The target was a DUF3263 domain-containing protein from Mycobacteriales.

Target sequence: MAKAHENLDDQPADILDFARRWYHYGGGSAEDILVEFGITEHEYFHRLGAVLDTRSFDPDDKEIDAIRVVVAARLTPGAR

Starting antibody Fv: VH: QVQLQQSRAELARPGASVKMSCKASGYTFTKYFIQWVKQRPGQALEWIGYIEPYRGTTKNNQKFKDKATLTADKSSSTAYMQLSSLTSDDSAVYYCARHDGKDDYWGQGTTLTVSS VL: DIVLTQSPAILSVTPGDSVSLSCRASQSVFIFLHWYQQRSHESPRLLITYADDLQSGIPSRFSGNGSGTDFTLNINSVETEDFGMYFCQQTSGETGTFGGGTKLEIK

A model of the two together, with the target as the first chain:
Amino acid sequence: MAKAHENLDDQPADILDFARRWYHYGGGSAEDILVEFGITEHEYFHRLGAVLDTRSFDPDDKEIDAIRVVVAARLTPGAR
Amino acid sequence: QVQLQQSRAELARPGASVKMSCKASGYTFTKYFIQWVKQRPGQALEWIGYIEPYRGTTKNNQKFKDKATLTADKSSSTAYMQLSSLTSDDSAVYYCARHDGKDDYWGQGTTLTVSS
Amino acid sequence: DIVLTQSPAILSVTPGDSVSLSCRASQSVFIFLHWYQQRSHESPRLLITYADDLQSGIPSRFSGNGSGTDFTLNINSVETEDFGMYFCQQTSGETGTFGGGTKLEIK
């Protein structure tokens, strides 16, 4: 049944953790997002944008800057 | 100290299969993708694919879809690549690399020689 | 399929020369274009990521520019350790395709 007491590697904890793994490769496919979160890619990137807007990050953090580029690209009609 | 240690050189016959390994140390294995790259002597780098060890998700270059199978073992922090139906065109050096937007780490390469 | 075309294939220069290497993508890869150096008998190493972001430990004589489809790697005042192969890689759209490479060799 469930192996609740043997969690060596967890599922993605939140929207930002998934982005930190996938941003370098385009941010994750619609299929991978659906499997992970049960939501559309549009909904995912909207939520990710909100996370980026509401949390404090190092202004020189190039990873966060790259993630913002991914969000903008994935939410822009016709960029897909 | 991050390290990717690749398995020893392989010698194989046409039609066989080989499985090579890439053991990661010095970081949390499931946090970063491992890409695999082929390079024939004097030739360009050729992207084979990558694996997300967290879930085992893979994406492959279409050219290698039926040639290369990528897997990962979280308990040993090791990525694997199996090459099937070997031909002489598969003779090359194969690299694993942790490639992300912050850091760059490459294994030392595994040489595969396929000969009759 | 995204195709990266690097030019020239071979670039022969004298140490002290400044050079530019081209990488052209068949469709937009946004900023997801990365440059690698490979010296003879070595593993590749990352020089520049996201078109223009110089990696820690890489000399400032290396720089990159471009976005979308046209990218350039610049080497100001080539040094003897710079000779070798240069590859671009794109990571847009779930693939990690490499270009064909430019060989930088001593004239």

Everything said here about structures and binding came from computational prediction, not from measurement.

The first variant changed light-chain tyrosine 50 to phenylalanine, with residues numbered sequentially along each chain. In CDR-L2, the tyrosine lay against the target's Tyr23, His24 and Ala66 and made a hydrogen bond to His24. Computed binding went down. The phenylalanine kept the same neighbors but lost the hydrogen bond, so the missing hydroxyl was the likely cost in this setting.

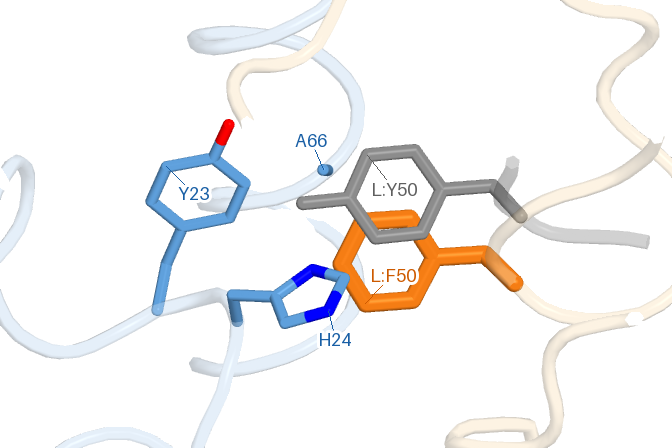
Light-chain tyrosine 50 to phenylalanine beside target Tyr23, His24 and Ala66, with the old side chain in gray, the new one in orange and target residues in blue. Dashes in these pictures mark polar contacts in a single prediction; only those that persist from model to model count as bonds in the text.

Next came light-chain glycine 93 to valine, in CDR-L3, where the glycine only grazed the target's Tyr25 and Gly26. The substitution was predicted to be neutral. Valine just brushed Tyr25, which suggested room for a side chain but little for it to grip. The starting design stayed in place.

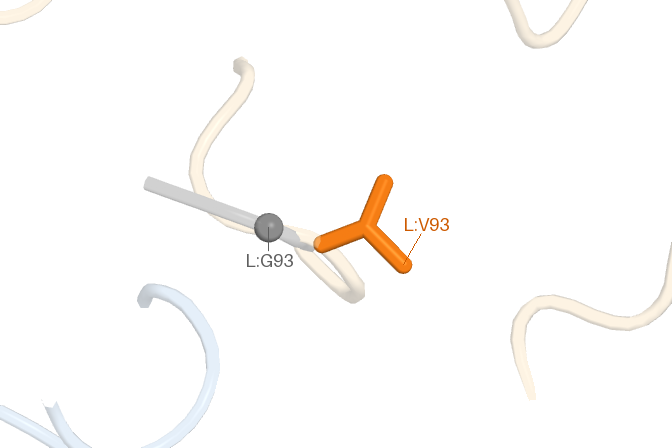
Light-chain glycine 93 to valine, with no target residue near enough to be drawn.

Over in CDR-H2, a variant changed heavy-chain tyrosine 54 to isoleucine. The tyrosine had rested against the target's Arg21. This was predicted to be deleterious. Isoleucine found no lasting contact, heavy-chain Glu52 lost its hydrogen bond to target Trp22, and heavy-chain Arg55 came close to Arg21, positive charge against positive charge. New light-chain contacts with target Ala79 and Gly26 did not compensate. An aromatic face can lie along an arginine in a way that a short, branched side chain cannot, which may have mattered here.

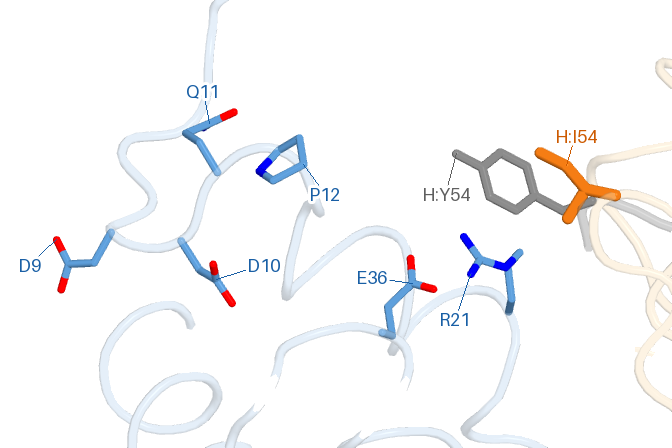
Heavy-chain tyrosine 54 to isoleucine, with target Arg21, Glu36 and the stretch from Asp9 to Pro12.

Three light-chain substitutions then came together: isoleucine 31 to methionine, glutamine 55 to glutamate and threonine 91 to alanine. Ile31 had touched the target's Val69, and Gln55 had no regular partner. Thr91, in CDR-L3, had sat against target His24 and Tyr25 and hydrogen-bonded to the His24 backbone. Predicted binding was greatly reduced. The complex could not be modelled reliably, leaving no new contacts to inspect. Losing the threonine's hydroxyl was a plausible cause, but the three changes could not be separated.

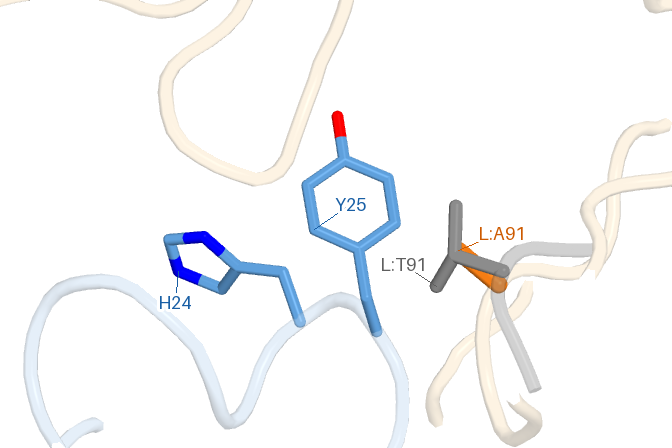
Light-chain threonine 91 to alanine, with target His24 and Tyr25.

The next variant changed heavy-chain threonine 30 to serine, at a CDR-H1 position that made only glancing contact with the target's Arg21. Predicted binding was essentially unchanged. Serine had no persistent contact, and the threonine's methyl group had apparently contributed little.

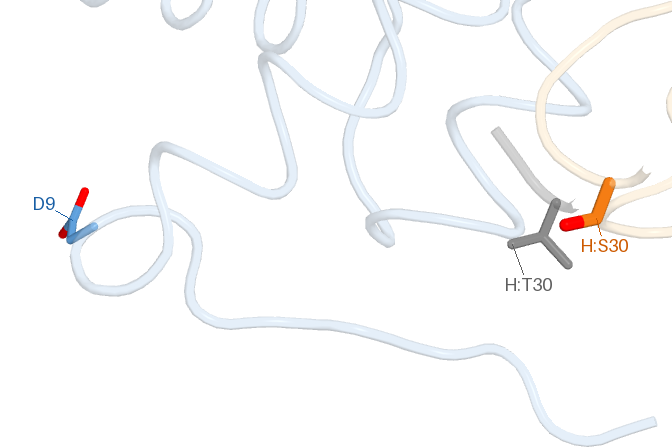
Heavy-chain threonine 30 to serine, with target Asp9.

What about heavy-chain lysine 59 to leucine? This CDR-H2 lysine lay against the target's Trp22 and formed a salt bridge with its Asp32. The change was computed to be unfavorable, and no dependable binding arrangement emerged. Leucine has neither the reach nor the charge of lysine, and either might have mattered, but without a trustworthy structure the reason stayed open.

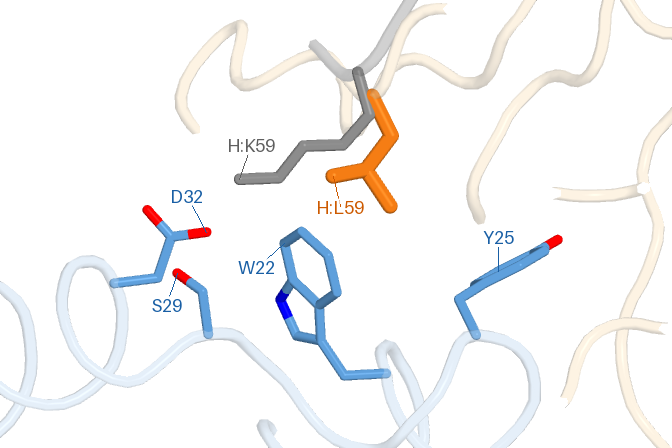
Heavy-chain lysine 59 to leucine, with target Trp22, Tyr25, Ser29 and Asp32.

Still on the starting design, a variant combined light-chain phenylalanine 30 to asparagine, isoleucine 31 to methionine and tyrosine 50 to phenylalanine. Phe30 and Ile31, in CDR-L1, had touched the target's Ala73 and Val69 respectively, while Tyr50 had its contacts with Tyr23, His24 and Ala66. The combination was predicted to be beneficial and became the best design so far.

Asn30 now met Val69, and Met31 stretched along Asp65, Ala66 and Val69. Phe50 lacked the hydrogen bond to His24 but added Lys62 and Glu63 to its neighbors. Light-chain Phe32 gained target Tyr23 and Ala66, and light-chain Asp52 formed a salt bridge with Lys62. Broader coverage of this target helix seemed to outweigh the losses, which included the heavy-chain Glu52 hydrogen bond to Trp22 and the heavy-chain Lys59 salt bridge to Asp32. No single substitution could take the credit, and since Phe50 alone had been unfavorable, its effect may have depended on its company.

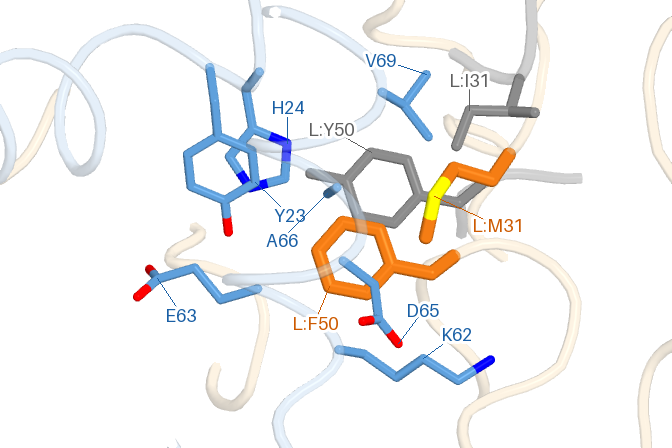
Light-chain tyrosine 50 to phenylalanine and isoleucine 31 to methionine, with target Tyr23, His24, Lys62, Glu63, Asp65, Ala66 and Val69.

With those three substitutions carried forward, the next variant changed heavy-chain threonine 30 to isoleucine. The threonine still only skimmed the target's Arg21. The substitution was predicted to be tolerated, without a gain, and was not kept. Isoleucine skimmed Arg21 too. With a smaller side chain and a greasier one making little difference, this looked like a position on the rim.

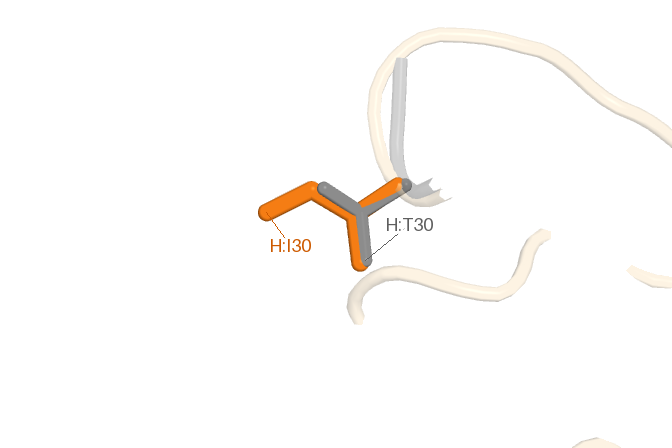
Heavy-chain threonine 30 to isoleucine, with no target residue within drawing range.

Then came light-chain threonine 91 to isoleucine. The threonine was hydrogen-bonded to the target's His24 and nestled against both His24 and Tyr25. Computed binding went down sharply. Isoleucine still touched both residues, but the hydrogen bond was gone, and light-chain Phe32 and Phe50 lost contact with target Tyr23 and Glu63 respectively. Both amino acids branch at the beta carbon, so the likely trouble was the exchange of a hydroxyl for a bulkier nonpolar group.

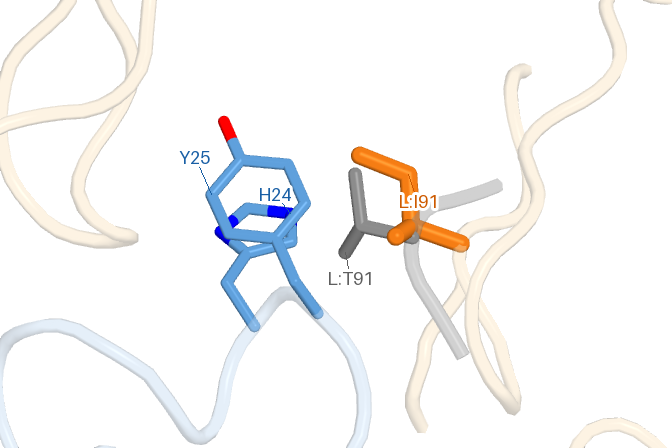
Light-chain threonine 91 to isoleucine, with target His24 and Tyr25.

One position along, a variant changed light-chain serine 92 to tyrosine. The serine had been only marginally in touch with the target's His24 and Gly26. Predicted binding was improved, and this became the best design so far. Tyr92 made a backbone-to-backbone hydrogen bond with Gly26, and light-chain Thr91 gained one with target Tyr25. Heavy-chain Gly101 lost a hydrogen bond to target His24, and heavy-chain Lys102 approached the similarly charged target Arg20. Because the new bonds involved the main chain, the tyrosine probably helped indirectly, by settling CDR-L3 against the target's loop.

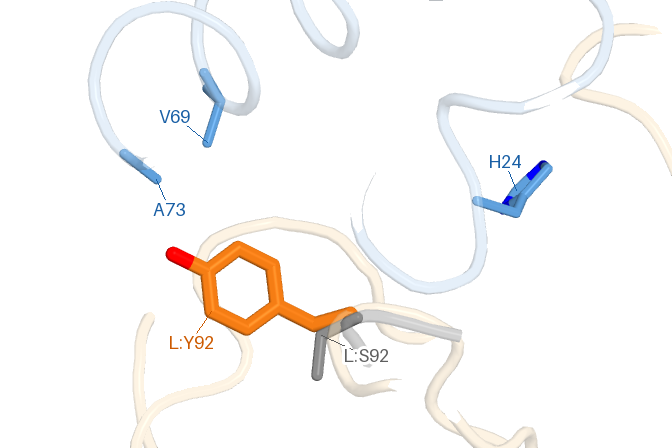
Light-chain serine 92 to tyrosine, with target His24, Val69 and Ala73.

On the design that now carried Tyr92, heavy-chain glutamate 52 to asparagine was tried. The CDR-H2 glutamate had formed a salt bridge with the target's Arg21 and leaned on its Trp22. This was predicted to be damaging. Asparagine kept Trp22 and hydrogen-bonded to target Asp32, but the salt bridge disappeared. Heavy-chain Phe33 and Tyr54 let go of Arg21, and heavy-chain Tyr50 let go of Trp22. New polar contacts with target Tyr25 and Glu31 did not make up for this. The negative charge had probably held Arg21 where the aromatic rings could reach it.

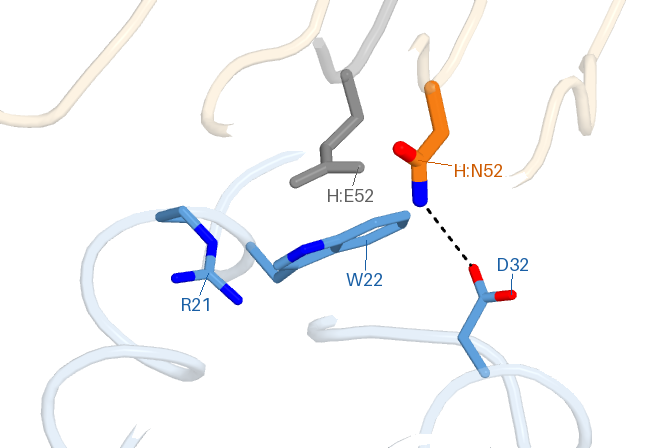
Heavy-chain glutamate 52 to asparagine, with target Arg21, Trp22 and Asp32.

Another variant joined light-chain aspartate 53 to serine, glycine 93 to arginine and glycine 96 to aspartate. Asp53, in CDR-L2, had lain against the target's Lys62. Both CDR-L3 glycines had lightly touched target Tyr25, and Gly93 also Gly26. The set was computed to be strongly unfavorable, and it yielded no reliable model of the complex. Removing an acid beside a lysine could have hurt, as could putting charged side chains into a glycine-rich loop. Valine's earlier tolerance at position 93 said little about arginine, so the cause remained unassigned.

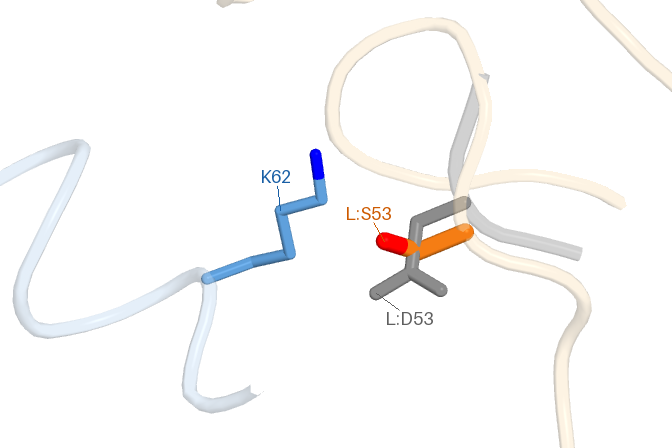
Light-chain aspartate 53 to serine, with target Lys62.

The following variant spanned both chains, with heavy-chain aspartate 100 to asparagine, light-chain asparagine 30 to serine and light-chain phenylalanine 32 to isoleucine. Asp100, in CDR-H3, had grazed the target's Tyr23 and His24. Asn30 had touched target Val69, and Phe32 had covered Tyr23, Ala66, Val69 and Val70. Together they were predicted to be neutral, so the best design so far stood.

Asn100 remained peripheral, Ser30 scarcely reached Val69, and Ile32 kept only Ala66. Light-chain Tyr92 picked up Val69, light-chain Phe50 traded His24 for Glu63, and heavy-chain Tyr54 left Arg21. Neighbors may have filled in for the missing ring, though the contacts did not fully explain why so much loss cost so little.

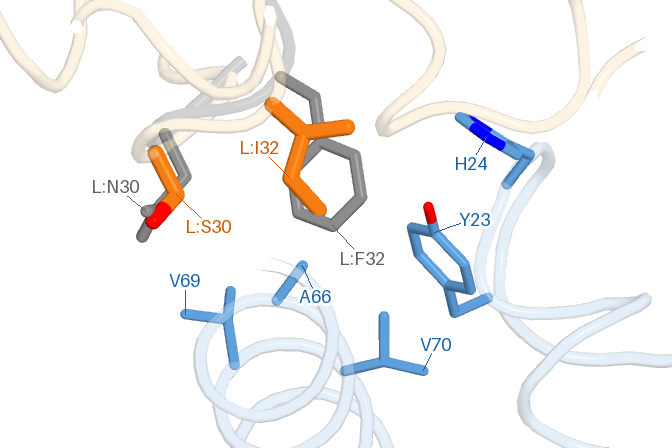
Light-chain phenylalanine 32 to isoleucine and asparagine 30 to serine, with target Tyr23, His24, Ala66, Val69 and Val70.

Next were light-chain aspartate 53 to tyrosine, tyrosine 92 to phenylalanine and glycine 96 to glutamine. Asp53 had been next to the target's Lys62, Tyr92 had its backbone bond to Gly26, and Gly96 had brushed Tyr25. Predicted binding was reduced. Tyr53 still lay on Lys62, and Gln96 found a hydrogen bond to the target's His24 backbone, but Phe92 lost the Gly26 bond and only skimmed Val69. Heavy-chain Trp47, Tyr54 and Gly101 also lost their holds on target Tyr25, Arg21 and Tyr23 respectively. This suggested a shift in how the target's loop was seated, though which substitution drove it was unclear.

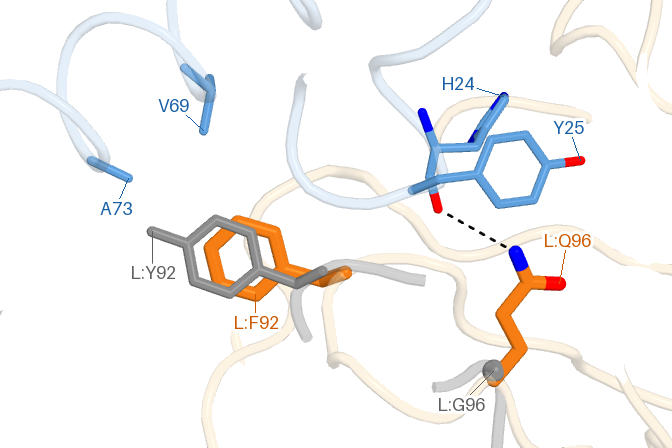
Light-chain tyrosine 92 to phenylalanine and glycine 96 to glutamine, with target His24, Tyr25, Val69 and Ala73.

A further variant combined heavy-chain phenylalanine 33 to alanine, heavy-chain glycine 101 to serine and light-chain threonine 91 to serine. Phe33, in CDR-H1, had spanned the target's Arg21, Trp22 and Tyr25. Gly101, in CDR-H3, had a backbone hydrogen bond to Tyr23, and Thr91 both touched and hydrogen-bonded to His24 and Tyr25. Computed binding fell steeply. Ala33 reached only Tyr25, and Ser101 touched target Glu63 in place of the Tyr23 bond. Ser91 hydrogen-bonded to the His24 backbone but lacked the threonine's other contacts. Shrinking two central side chains probably left the interface hollow, although no one substitution could be blamed.

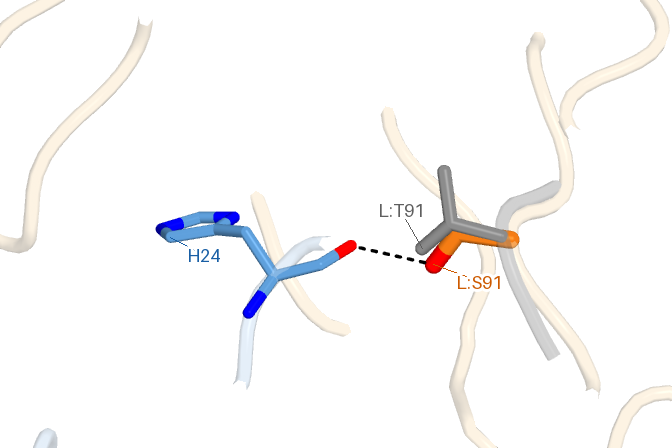
Light-chain threonine 91 to serine beside target His24, with the earlier binder superimposed on the new pose.

Light-chain threonine 91 to leucine was tried on its own, again replacing the residue that hydrogen-bonded to and pressed against the target's His24 and Tyr25. It was predicted to be highly damaging. Leucine touched only His24 and made neither hydrogen bond. Heavy-chain Trp47 and Tyr50 lost target Tyr25 and Trp22 respectively, and light-chain Met31 lost target Val69. As with isoleucine, a larger nonpolar side chain seemed a poor fit for a snug, polar site.

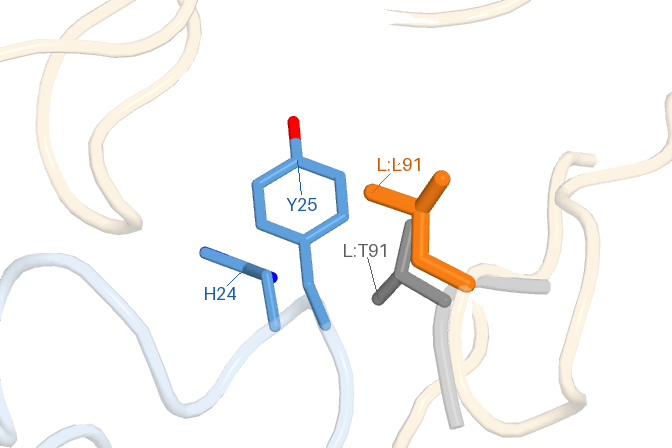
Light-chain threonine 91 to leucine, with target His24 and Tyr25.

The best design overall therefore carried four light-chain substitutions: phenylalanine 30 to asparagine, isoleucine 31 to methionine, tyrosine 50 to phenylalanine and serine 92 to tyrosine. Its predicted binding was greatly improved over the start, and its modelled interface was moderately confident.

Final design: VH: QVQLQQSRAELARPGASVKMSCKASGYTFTKYFIQWVKQRPGQALEWIGYIEPYRGTTKNNQKFKDKATLTADKSSSTAYMQLSSLTSDDSAVYYCARHDGKDDYWGQGTTLTVSS VL: DIVLTQSPAILSVTPGDSVSLSCRASQSVNMFLHWYQQRSHESPRLLITFADDLQSGIPSRFSGNGSGTDFTLNINSVETEDFGMYFCQQTYGETGTFGGGTKLEIK

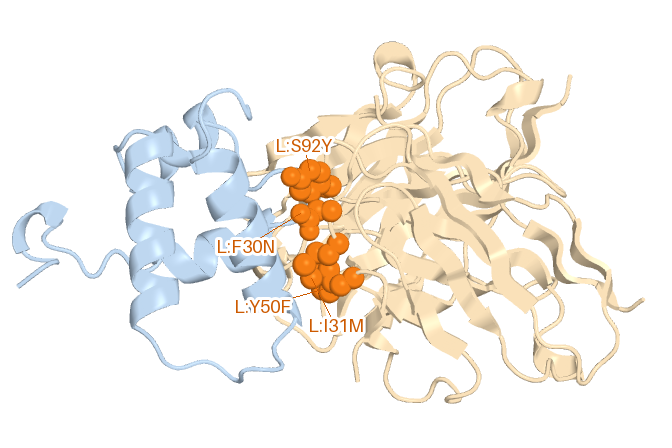
The whole final complex, with the target in pale blue, the binder in pale orange and the side chains that differ from the start as orange spheres.

So what did this target want? At its loop of His24, Tyr25 and Gly26, the predictions favored hydrogen bonds and a close fit. That meant threonine at light-chain 91, since every variant replacing it did far worse, and tyrosine at light-chain 92. At target Arg21 and Trp22, they favored an acid at heavy-chain 52 among aromatic rings, with Tyr54 supported by a single substitution, and Phe33 and Tyr50 mainly by their contacts. Along the target helix from Lys62 to Val70, they favored the broad, largely nonpolar coverage that came with light-chain Asn30, Met31 and Phe50 as a set, with light-chain acids near Lys62.

The predictions argued against larger nonpolar residues at light-chain 91, removing the charge at heavy-chain 52, aliphatic replacements at heavy-chain 54 or 59, and dropping the light-chain Tyr50 hydroxyl on its own. Variants that replaced light-chain Gly96 also fared worse, though only in combinations. Heavy-chain 30, at the rim, accepted both substitutions tried and gained from neither.